# Shaping a minibinder for a PRC-barrel domain-containing protein

The target is a PRC-barrel domain-containing protein.

Target sequence: MLFSVNDLFGFLAQAEDFKASIVDAFIDRKTMKIKHLAIDTGGMLSNHTVVVAADKIGKIDPDDRSVTLQLNKADLENLEVIEKVGLDDGLQLSDIPSLLLGPSSKDVAATFLEKNAPDGRLFSARSVSGSVACHGADKLGKVIGLLAGSADLTVSHLAVDTGVVLPETQRVLPINLVETVGDADTKTVLTIDAATLDASPQLENTTALDRHWADKVATYYGVF

Starting binder sequence: MKRKKLSEAIRKMLKEFRIYLRTSQLSPAEMLRFRLEVYPDLYDRVIKRLEEYEKSEDPDEARAARILRKILEGASKEEIIKAIEEFLSE

Predicted starting complex, target first:
Amino acid sequence: MLFSVNDLFGFLAQAEDFKASIVDAFIDRKTMKIKHLAIDTGGMLSNHTVVVAADKIGKIDPDDRSVTLQLNKADLENLEVIEKVGLDDGLQLSDIPSLLLGPSSKDVAATFLEKNAPDGRLFSARSVSGSVACHGADKLGKVIGLLAGSADLTVSHLAVDTGVVLPETQRVLPINLVETVGDADTKTVLTIDAATLDASPQLENTTALDRHWADKVATYYGVF
Amino acid sequence: MKRKKLSEAIRKMLKEFRIYLRTSQLSPAEMLRFRLEVYPDLYDRVIKRLEEYEKSEDPDEARAARILRKILEGASKEEIIKAIEEFLSE
Repeated sequence: MLFSVNDLFGFLAQAEDFKASIVDAFIDRKTMKIKHLAIDTGGMLSNHTVVVAADKIGKIDPDDRSVTLQLNKADLENLEVIEKVGLDDGLQLSDIPSLLLGPSSKDVAATFLEKNAPDGRLFSARSVSGSVACHGADKLGKVIGLLAGSADLTVSHLAVDTGVVLPETQRVLPINLVETVGDADTKTVLTIDAATLDASPQLENTTALDRHWADKVATYYGVF
Repeated sequence: MKRKKLSEAIRKMLKEFRIYLRTSQLSPAEMLRFRLEVYPDLYDRVIKRLEEYEKSEDPDEARAARILRKILEGASKEEIIKAIEEFLSE
């Protein structure tokens, strides 16, 4: 089953004896596999974000909107800690969307990536949204996010908005047609032109993506 | 100047939030339910703070707070996006 990687940030992370929320996912640029999750354990670690390596990720269940973590509270002491904004009396209006729906990952991602992937081998899944999608000098749209397989944790598709943010302007393409995955400061470079993207299958519902819809996209692009 | 900077910051925040809402297949209500399992006190602390912002003398701040309150009210992402778009068009 395919799922939007951004949806992880609203999923429940269920460990053996605690619950957490997911802040970000870190993806290997060469394999396009999710290698780490940044999780927030709430008050358990004084609202610190910790990093879980992929071998501790059990099952991602998009239908149940949950992620299983193969660790317990004692294991948390051994995980890398990233500083983050906790709940306090100084709540600003701008903090409220991330507190209610999932924390902003920008400072988390920058801190983690600077230490663990200074060579750029990893990228933040959350940072990809809003990147300018281009082909040569042509702006084709804005990246919505990434789609991955729940069983293999591998990113297989990029979602792009080619227009005025209407459902009919949203498109999905196989990730192998993406030369470079960017972020807010760097362009996402596609190997296809605007006409090809504009005529491609419309993104209808990523949470219900199945083999039939994925085959439709693969058939259009001739990528199997 | 100070009010113009605040209005620009609020608009930037809402634009980023709109993108986040559009990229998610989960409803705000579903995401909030999972957050409350991690942060049990979150609802009461946020609602109290939003009520303070809703009384702000800055009309953009008060209106943004009312939009964000829709998350706590269980509004669909389409309802919240529409409210954001109406705010940004002004």

Every structure and every effect on binding described here comes from computational prediction of the complex, not from measurement.

## 1. L42→K/E61→S

What happens when the starting binder takes L42→K/E61→S, adding a charge to helix 3 and removing one from helix 4?

Result: Predicted binding is essentially unchanged. Binder L42 rests against target L99 and L100, and lysine keeps the L99 contact, perhaps through the hydrocarbon part of its side chain. Binder position 61 only grazes target L93, whether it is glutamate or serine. The starting design remains the current lead.

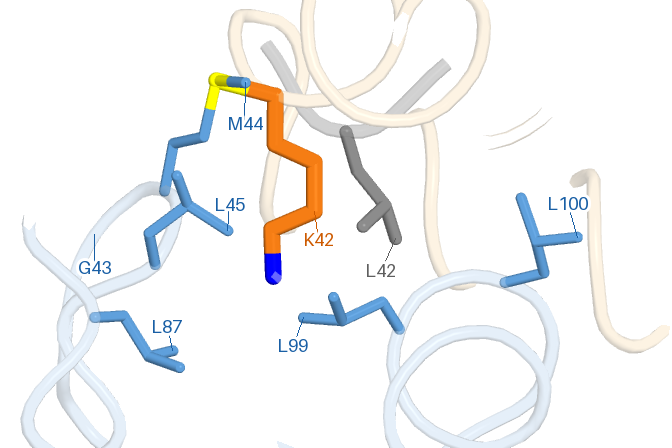
L42→K near target L87, L99 and L100, with the old side chain in gray, the new one in orange and target residues in blue. Each close-up shows one of several predicted models, with close polar atoms joined by dashes; the description keeps to bonds found in a majority of the models.

## 2. L26→V/I71→W

How does the binder respond to L26→V/I71→W, which shortens a loop side chain and enlarges one in helix 4?

Result: The variant is far less likely to bind, by the model. In the current lead, L26 nestles against target G10, F11 and R65, while I71 meets target L100 and L101. The variant cannot be placed reliably on the target. Valine may fall short, or tryptophan may crowd its neighbors, but the two effects cannot be separated. Neither mutation is kept.

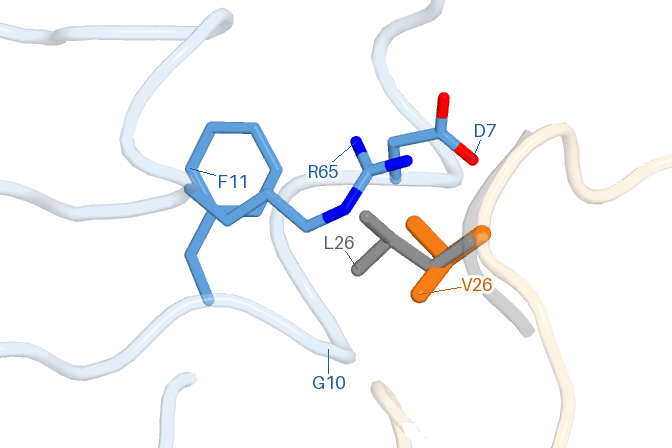
L26→V beside target D7, G10, F11 and R65.

## 3. L32→M

Does L32→M, which trades a branched side chain in helix 2 for a flexible one, make a difference?

Result: The modelled interaction stays about as strong. Binder L32 lies against target L100, whereas methionine only brushes L100 and L101. Elsewhere, binder Y20 gains a hydrogen bond to the backbone of target G102, while binder M13 and T23 lose touch with target P97 and I144, respectively. These changes may offset each other, and the current lead stands.

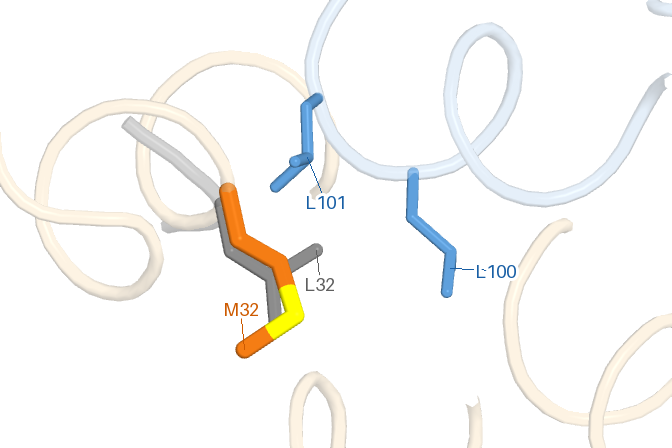
L32→M beside target L100 and L101.

## 4. L42→A/A65→I

What follows from L42→A/A65→I, which takes bulk from helix 3 and adds it to helix 4?

Result: The pair is predicted to diminish binding. No dependable arrangement of the complex emerges. Alanine probably gives up the contacts of binder L42 with target L99 and L100. Binder A65 hardly reaches target L93, and isoleucine there might disturb the binder's own packing. Either mutation could be responsible, and both are dropped.

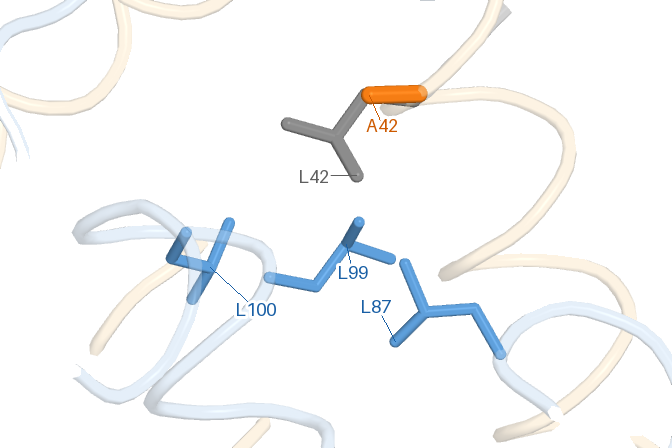
L42→A near target L87, L99 and L100.

## 5. L68→I

Does the position of a side-chain branch matter in helix 4, as tested by L68→I?

Result: The calculation has no clear preference. Both residues contact target L93, I96 and P97, which suggests that this hydrophobic patch accepts either shape. The current lead keeps L68.

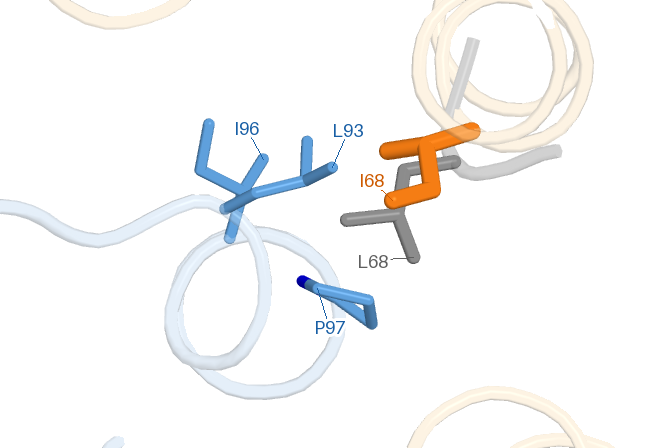
L68→I against target L93, I96 and P97.

## 6. T23→N

What does T23→N do, replacing a small hydroxyl-bearing residue in helix 1 with an amide?

Result: The variant is predicted to bind more tightly. Binder T23 touches target I144, yet asparagine has no consistent partner here, so local contacts do not explain the gain.

The binder does shift on the target. Its Y20 gains a hydrogen bond to the backbone of target G102, its F34 reaches target S21, and its R35 forms a salt bridge with target D40 while losing a hydrogen bond to S21. Some packing is lost too, but the new seating may be better overall. This variant becomes the current lead.

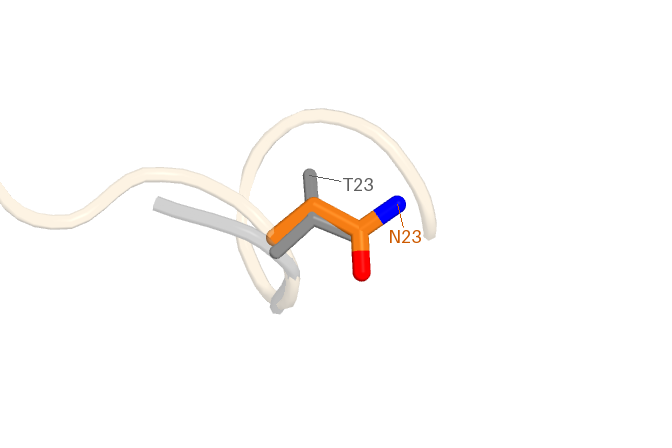
T23→N, with the old binder laid onto the new pose.

## 7. V38→Y

How does an aromatic ring in helix 2, introduced by V38→Y, fare?

Result: It is strongly disfavored by the calculation. Binder V38 fits against target L12, K19 and A20, and with tyrosine the model finds no convincing way to dock the binder. The ring is probably too large for the space against these strand residues. V38 stays.

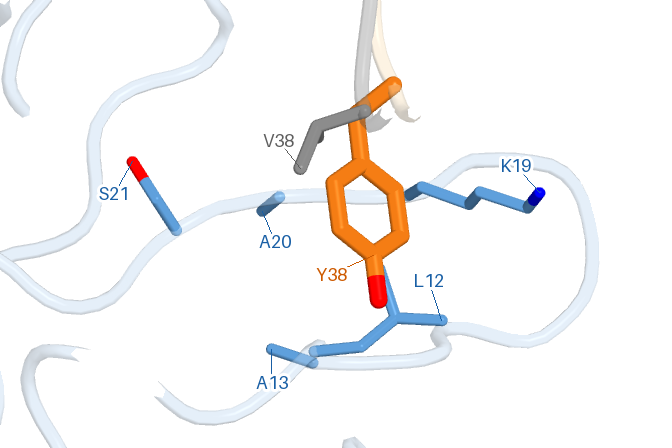
V38→Y near target L12, K19 and A20, with the variant laid onto the earlier design's pose.

## 8. R35→K

What is the effect of R35→K, an exchange of one positive residue for another in helix 2?

Result: The modelled interaction gets weaker. Binder R35 forms a salt bridge with target D40, hydrogen bonds to the backbone of target S98 and L99, and lies along L100, L101 and G102. Lysine retains D40, L99 and L100 but loses the rest. Charge alone seems insufficient, probably because arginine's broad guanidinium group offers more hydrogen-bond donors and more surface. R35 is retained.

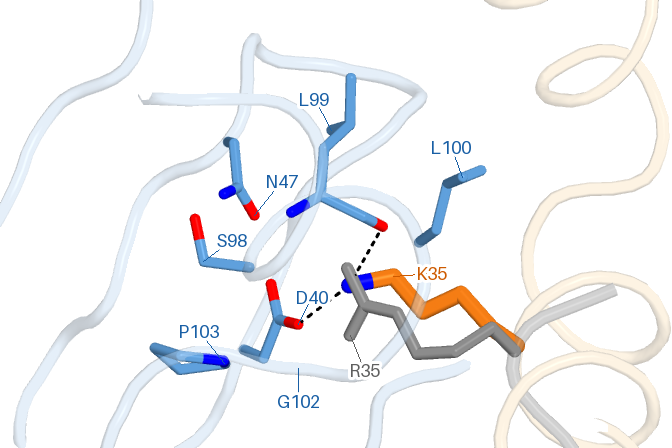
R35→K among target D40, S98, L99, L100 and G102.

## 9. P28→W/I71→L

What comes of P28→W/I71→L, which puts a large ring in helix 2 and moves a branch in helix 4?

Result: Binding becomes much less likely, by the model. In the current lead, P28 just skims target L101, and I71 sits against target L100 and L101. The variant has no trustworthy placement from which to read new contacts. Tryptophan is the more drastic substitution, but I71 also changes in variant 2, so neither mutation can be cleared. Both are discarded.

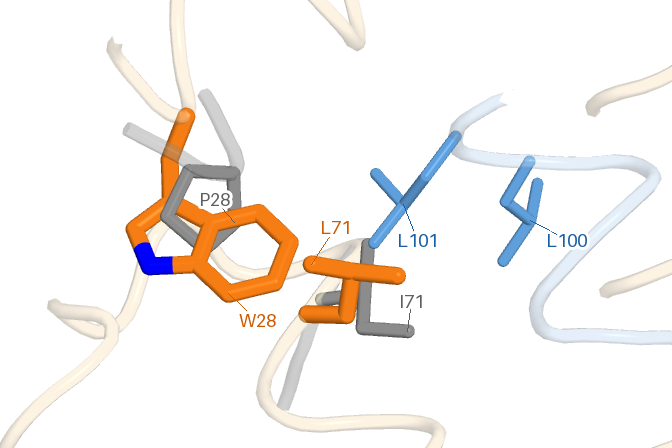
P28→W/I71→L near target L100 and L101, with the variant laid onto the earlier design's pose.

## 10. R35→E

What if R35→E reverses the charge at this helix 2 position?

Result: The mutation is predicted to diminish binding sharply. The model cannot settle on a bound structure. Glutamate cannot donate arginine's hydrogen bonds to the target backbone, and it would probably be repelled by target D40. The current lead is unchanged.

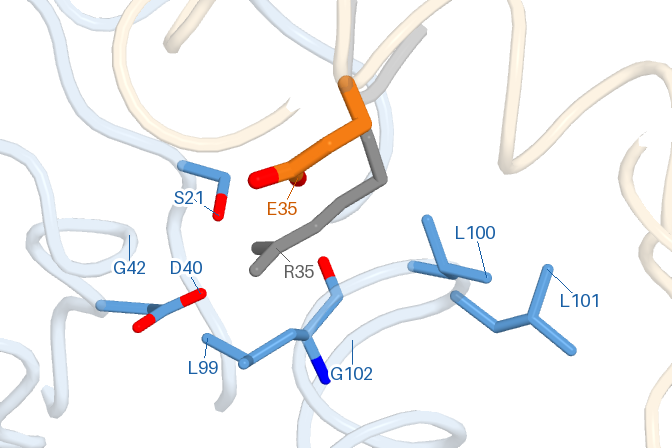
R35→E near target S21, D40 and L99, with the variant laid onto the earlier design's pose.

## 11. R35→V

How does a small hydrophobic residue do at the same site, with R35→V?

Result: The variant is predicted to bind far more weakly. Its position on the target is uncertain. Although target leucines lie nearby, valine presumably lacks both the reach and the polar groups to link target D40 with the backbone of S98 and L99. The mutation is set aside.

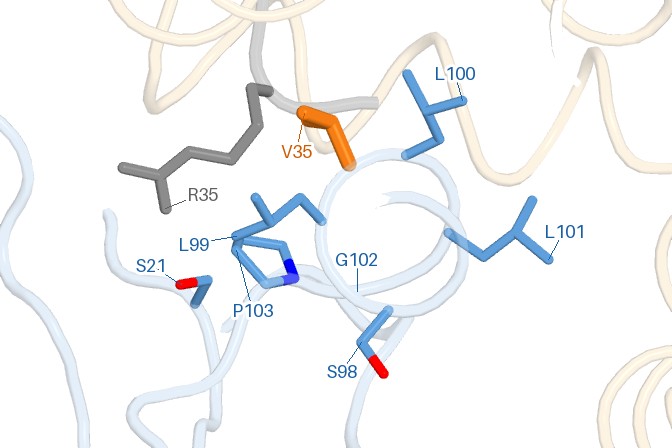
R35→V near target S98, L99, L100 and L101.

## 12. R35→F/Y53→L

What happens with R35→F/Y53→L, which adds a ring to helix 2 and removes one from helix 3?

Result: The calculation heavily disfavors the pair. It yields no reliable complex. Phenylalanine cannot reproduce the polar contacts of binder R35. Binder Y53 leans on target Q92 and L93 and hydrogen bonds to the backbone of L91 and L93, bonds that a leucine side chain cannot make. The other R35 variants suggest that losing arginine could be enough, leaving the cost of Y53→L unknown. Neither is carried forward.

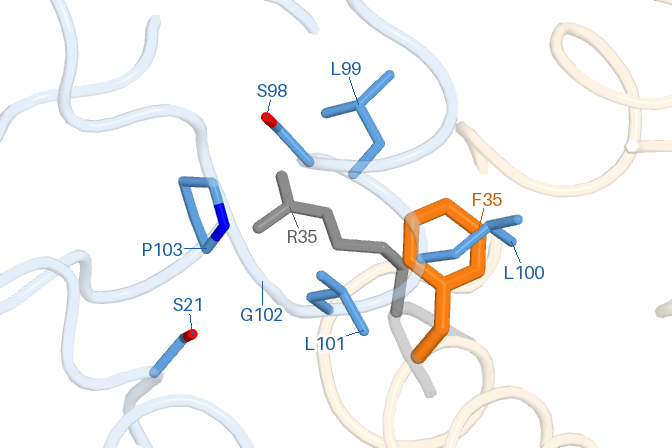
R35→F near target S98, L99, L100 and L101.

## 13. F34→N

How does the interface respond when F34→N turns an aromatic residue in helix 2 into a small polar one?

Result: The mutation is predicted to boost binding. Binder F34 contacts target G10, F11 and S21. Asparagine hydrogen bonds to the backbone of target G10 and R65 while tucking against F11 and L12, so an amide appears to suit these available backbone groups better than a ring does.

Elsewhere, binder I10, M13 and R22 gain contacts with target L93, P97 and E168, respectively, while binder R35 moves off target L101 and G102. The current lead now carries T23→N/F34→N.

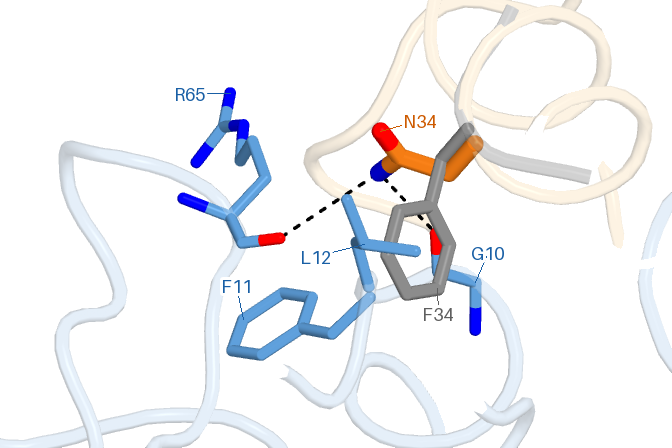
F34→N among target G10, F11, L12 and R65, with the old binder laid onto the new pose.

## 14. N34→H

Histidine offers both a ring and hydrogen bonding, so what does N34→H do?

Result: This variant is predicted to bind more weakly. Histidine keeps the hydrogen bond to target G10 and touches S21, but loses the bond to target R65 and the packing with F11 and L12. Binder R22 also loses its salt bridge with target E168. The compact amide seems better shaped to bridge the backbone groups, and N34 stays.

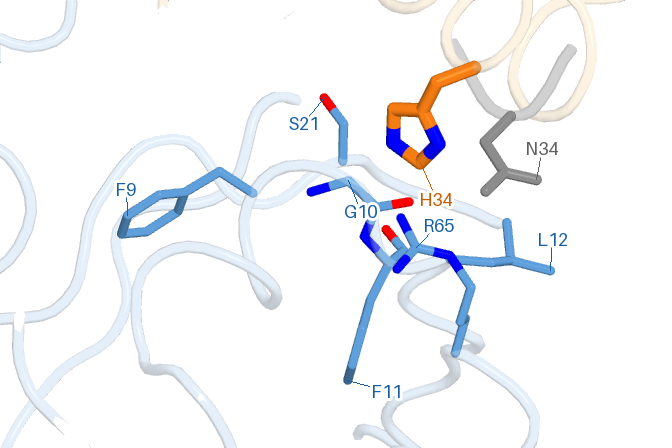
N34→H among target G10, F11, L12, S21 and R65.

## 15. I19→F/Q25→N

What is the outcome of I19→F/Q25→N, which places a ring in helix 1 and shortens an amide in the following loop?

Result: The modelled interaction gets stronger. Binder I19 has no lasting target contact, whereas phenylalanine reaches target K142 and I144. Binder N25 preserves the main-chain hydrogen bonds to target D7 and R65, gives up the bond to the backbone of T207, and adds bonds to D7 and T206.

Binder E30 also meets target R65, although binder S24 loses its hydrogen bond to target D7 and binder R35 its salt bridge with target D40. Both mutations add plausible contacts, so neither can take sole credit. Both are kept.

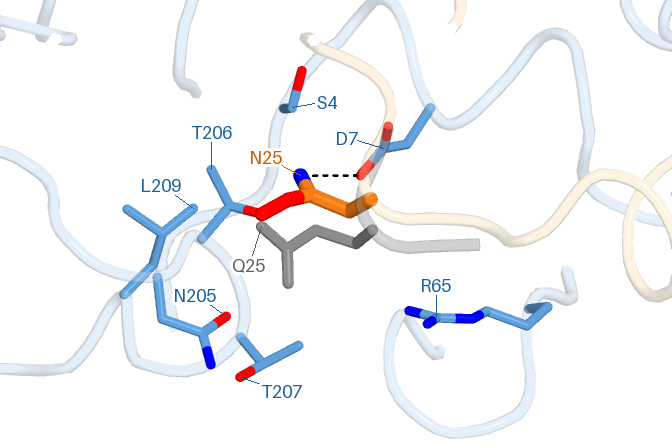
Q25→N near target D7, R65, T206 and T207.

## What this target wants from a binder

The best design carries I19→F/T23→N/Q25→N/F34→N. It is predicted to bind far more tightly than the starting design, and its interface is modelled with confidence.

Final binder sequence: MKRKKLSEAIRKMLKEFRFYLRNSNLSPAEMLRNRLEVYPDLYDRVIKRLEEYEKSEDPDEARAARILRKILEGASKEEIIKAIEEFLSE

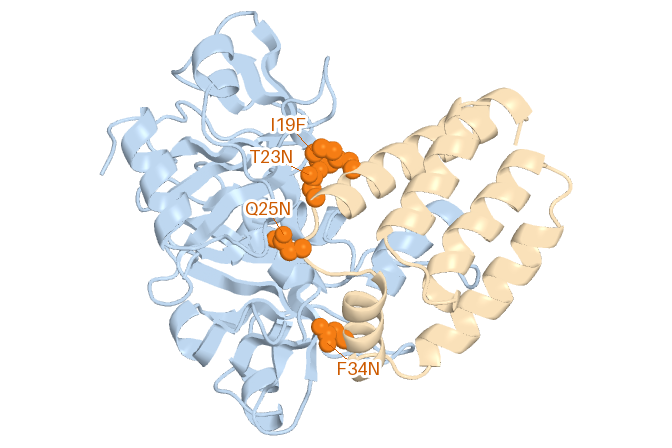
The final complex, with the target in pale blue, the binder in pale orange and the side chains changed from the start as orange spheres.

The predictions favor a hydrophobic face over the target's helical residues L93, I96, P97, L100 and L101. Binder I10, M13, F17, M31, L32, L42, V46, L50, L68, I71 and L72 supply it, while binder R49 and Y53 hydrogen bond to the nearby target backbone. This face tolerates methionine at 32, isoleucine at 68 and, alongside E61→S, lysine at 42, without clear gain.

In binder helix 2, the predictions favor asparagine at 34 to bond with the target backbone, compact valine at 38, and arginine at 35. Arginine's value seems to go beyond charge: in the final complex it hydrogen bonds to target S21 and the L99 backbone without the D40 salt bridge. Binder E30 and E37 pair with target R65 and K19, respectively.

Around binder helix 1, the calculation prefers phenylalanine at 19 together with asparagine at 25. It also prefers asparagine at 23, which in the final complex touches target I144 and hydrogen bonds to Q170.

The predictions argue against replacing binder R35 or putting a ring at 34 or 38. They also disfavor L26→V/I71→W, P28→W/I71→L and L42→A/A65→I, although those warnings apply to the pairs and not to any one mutation.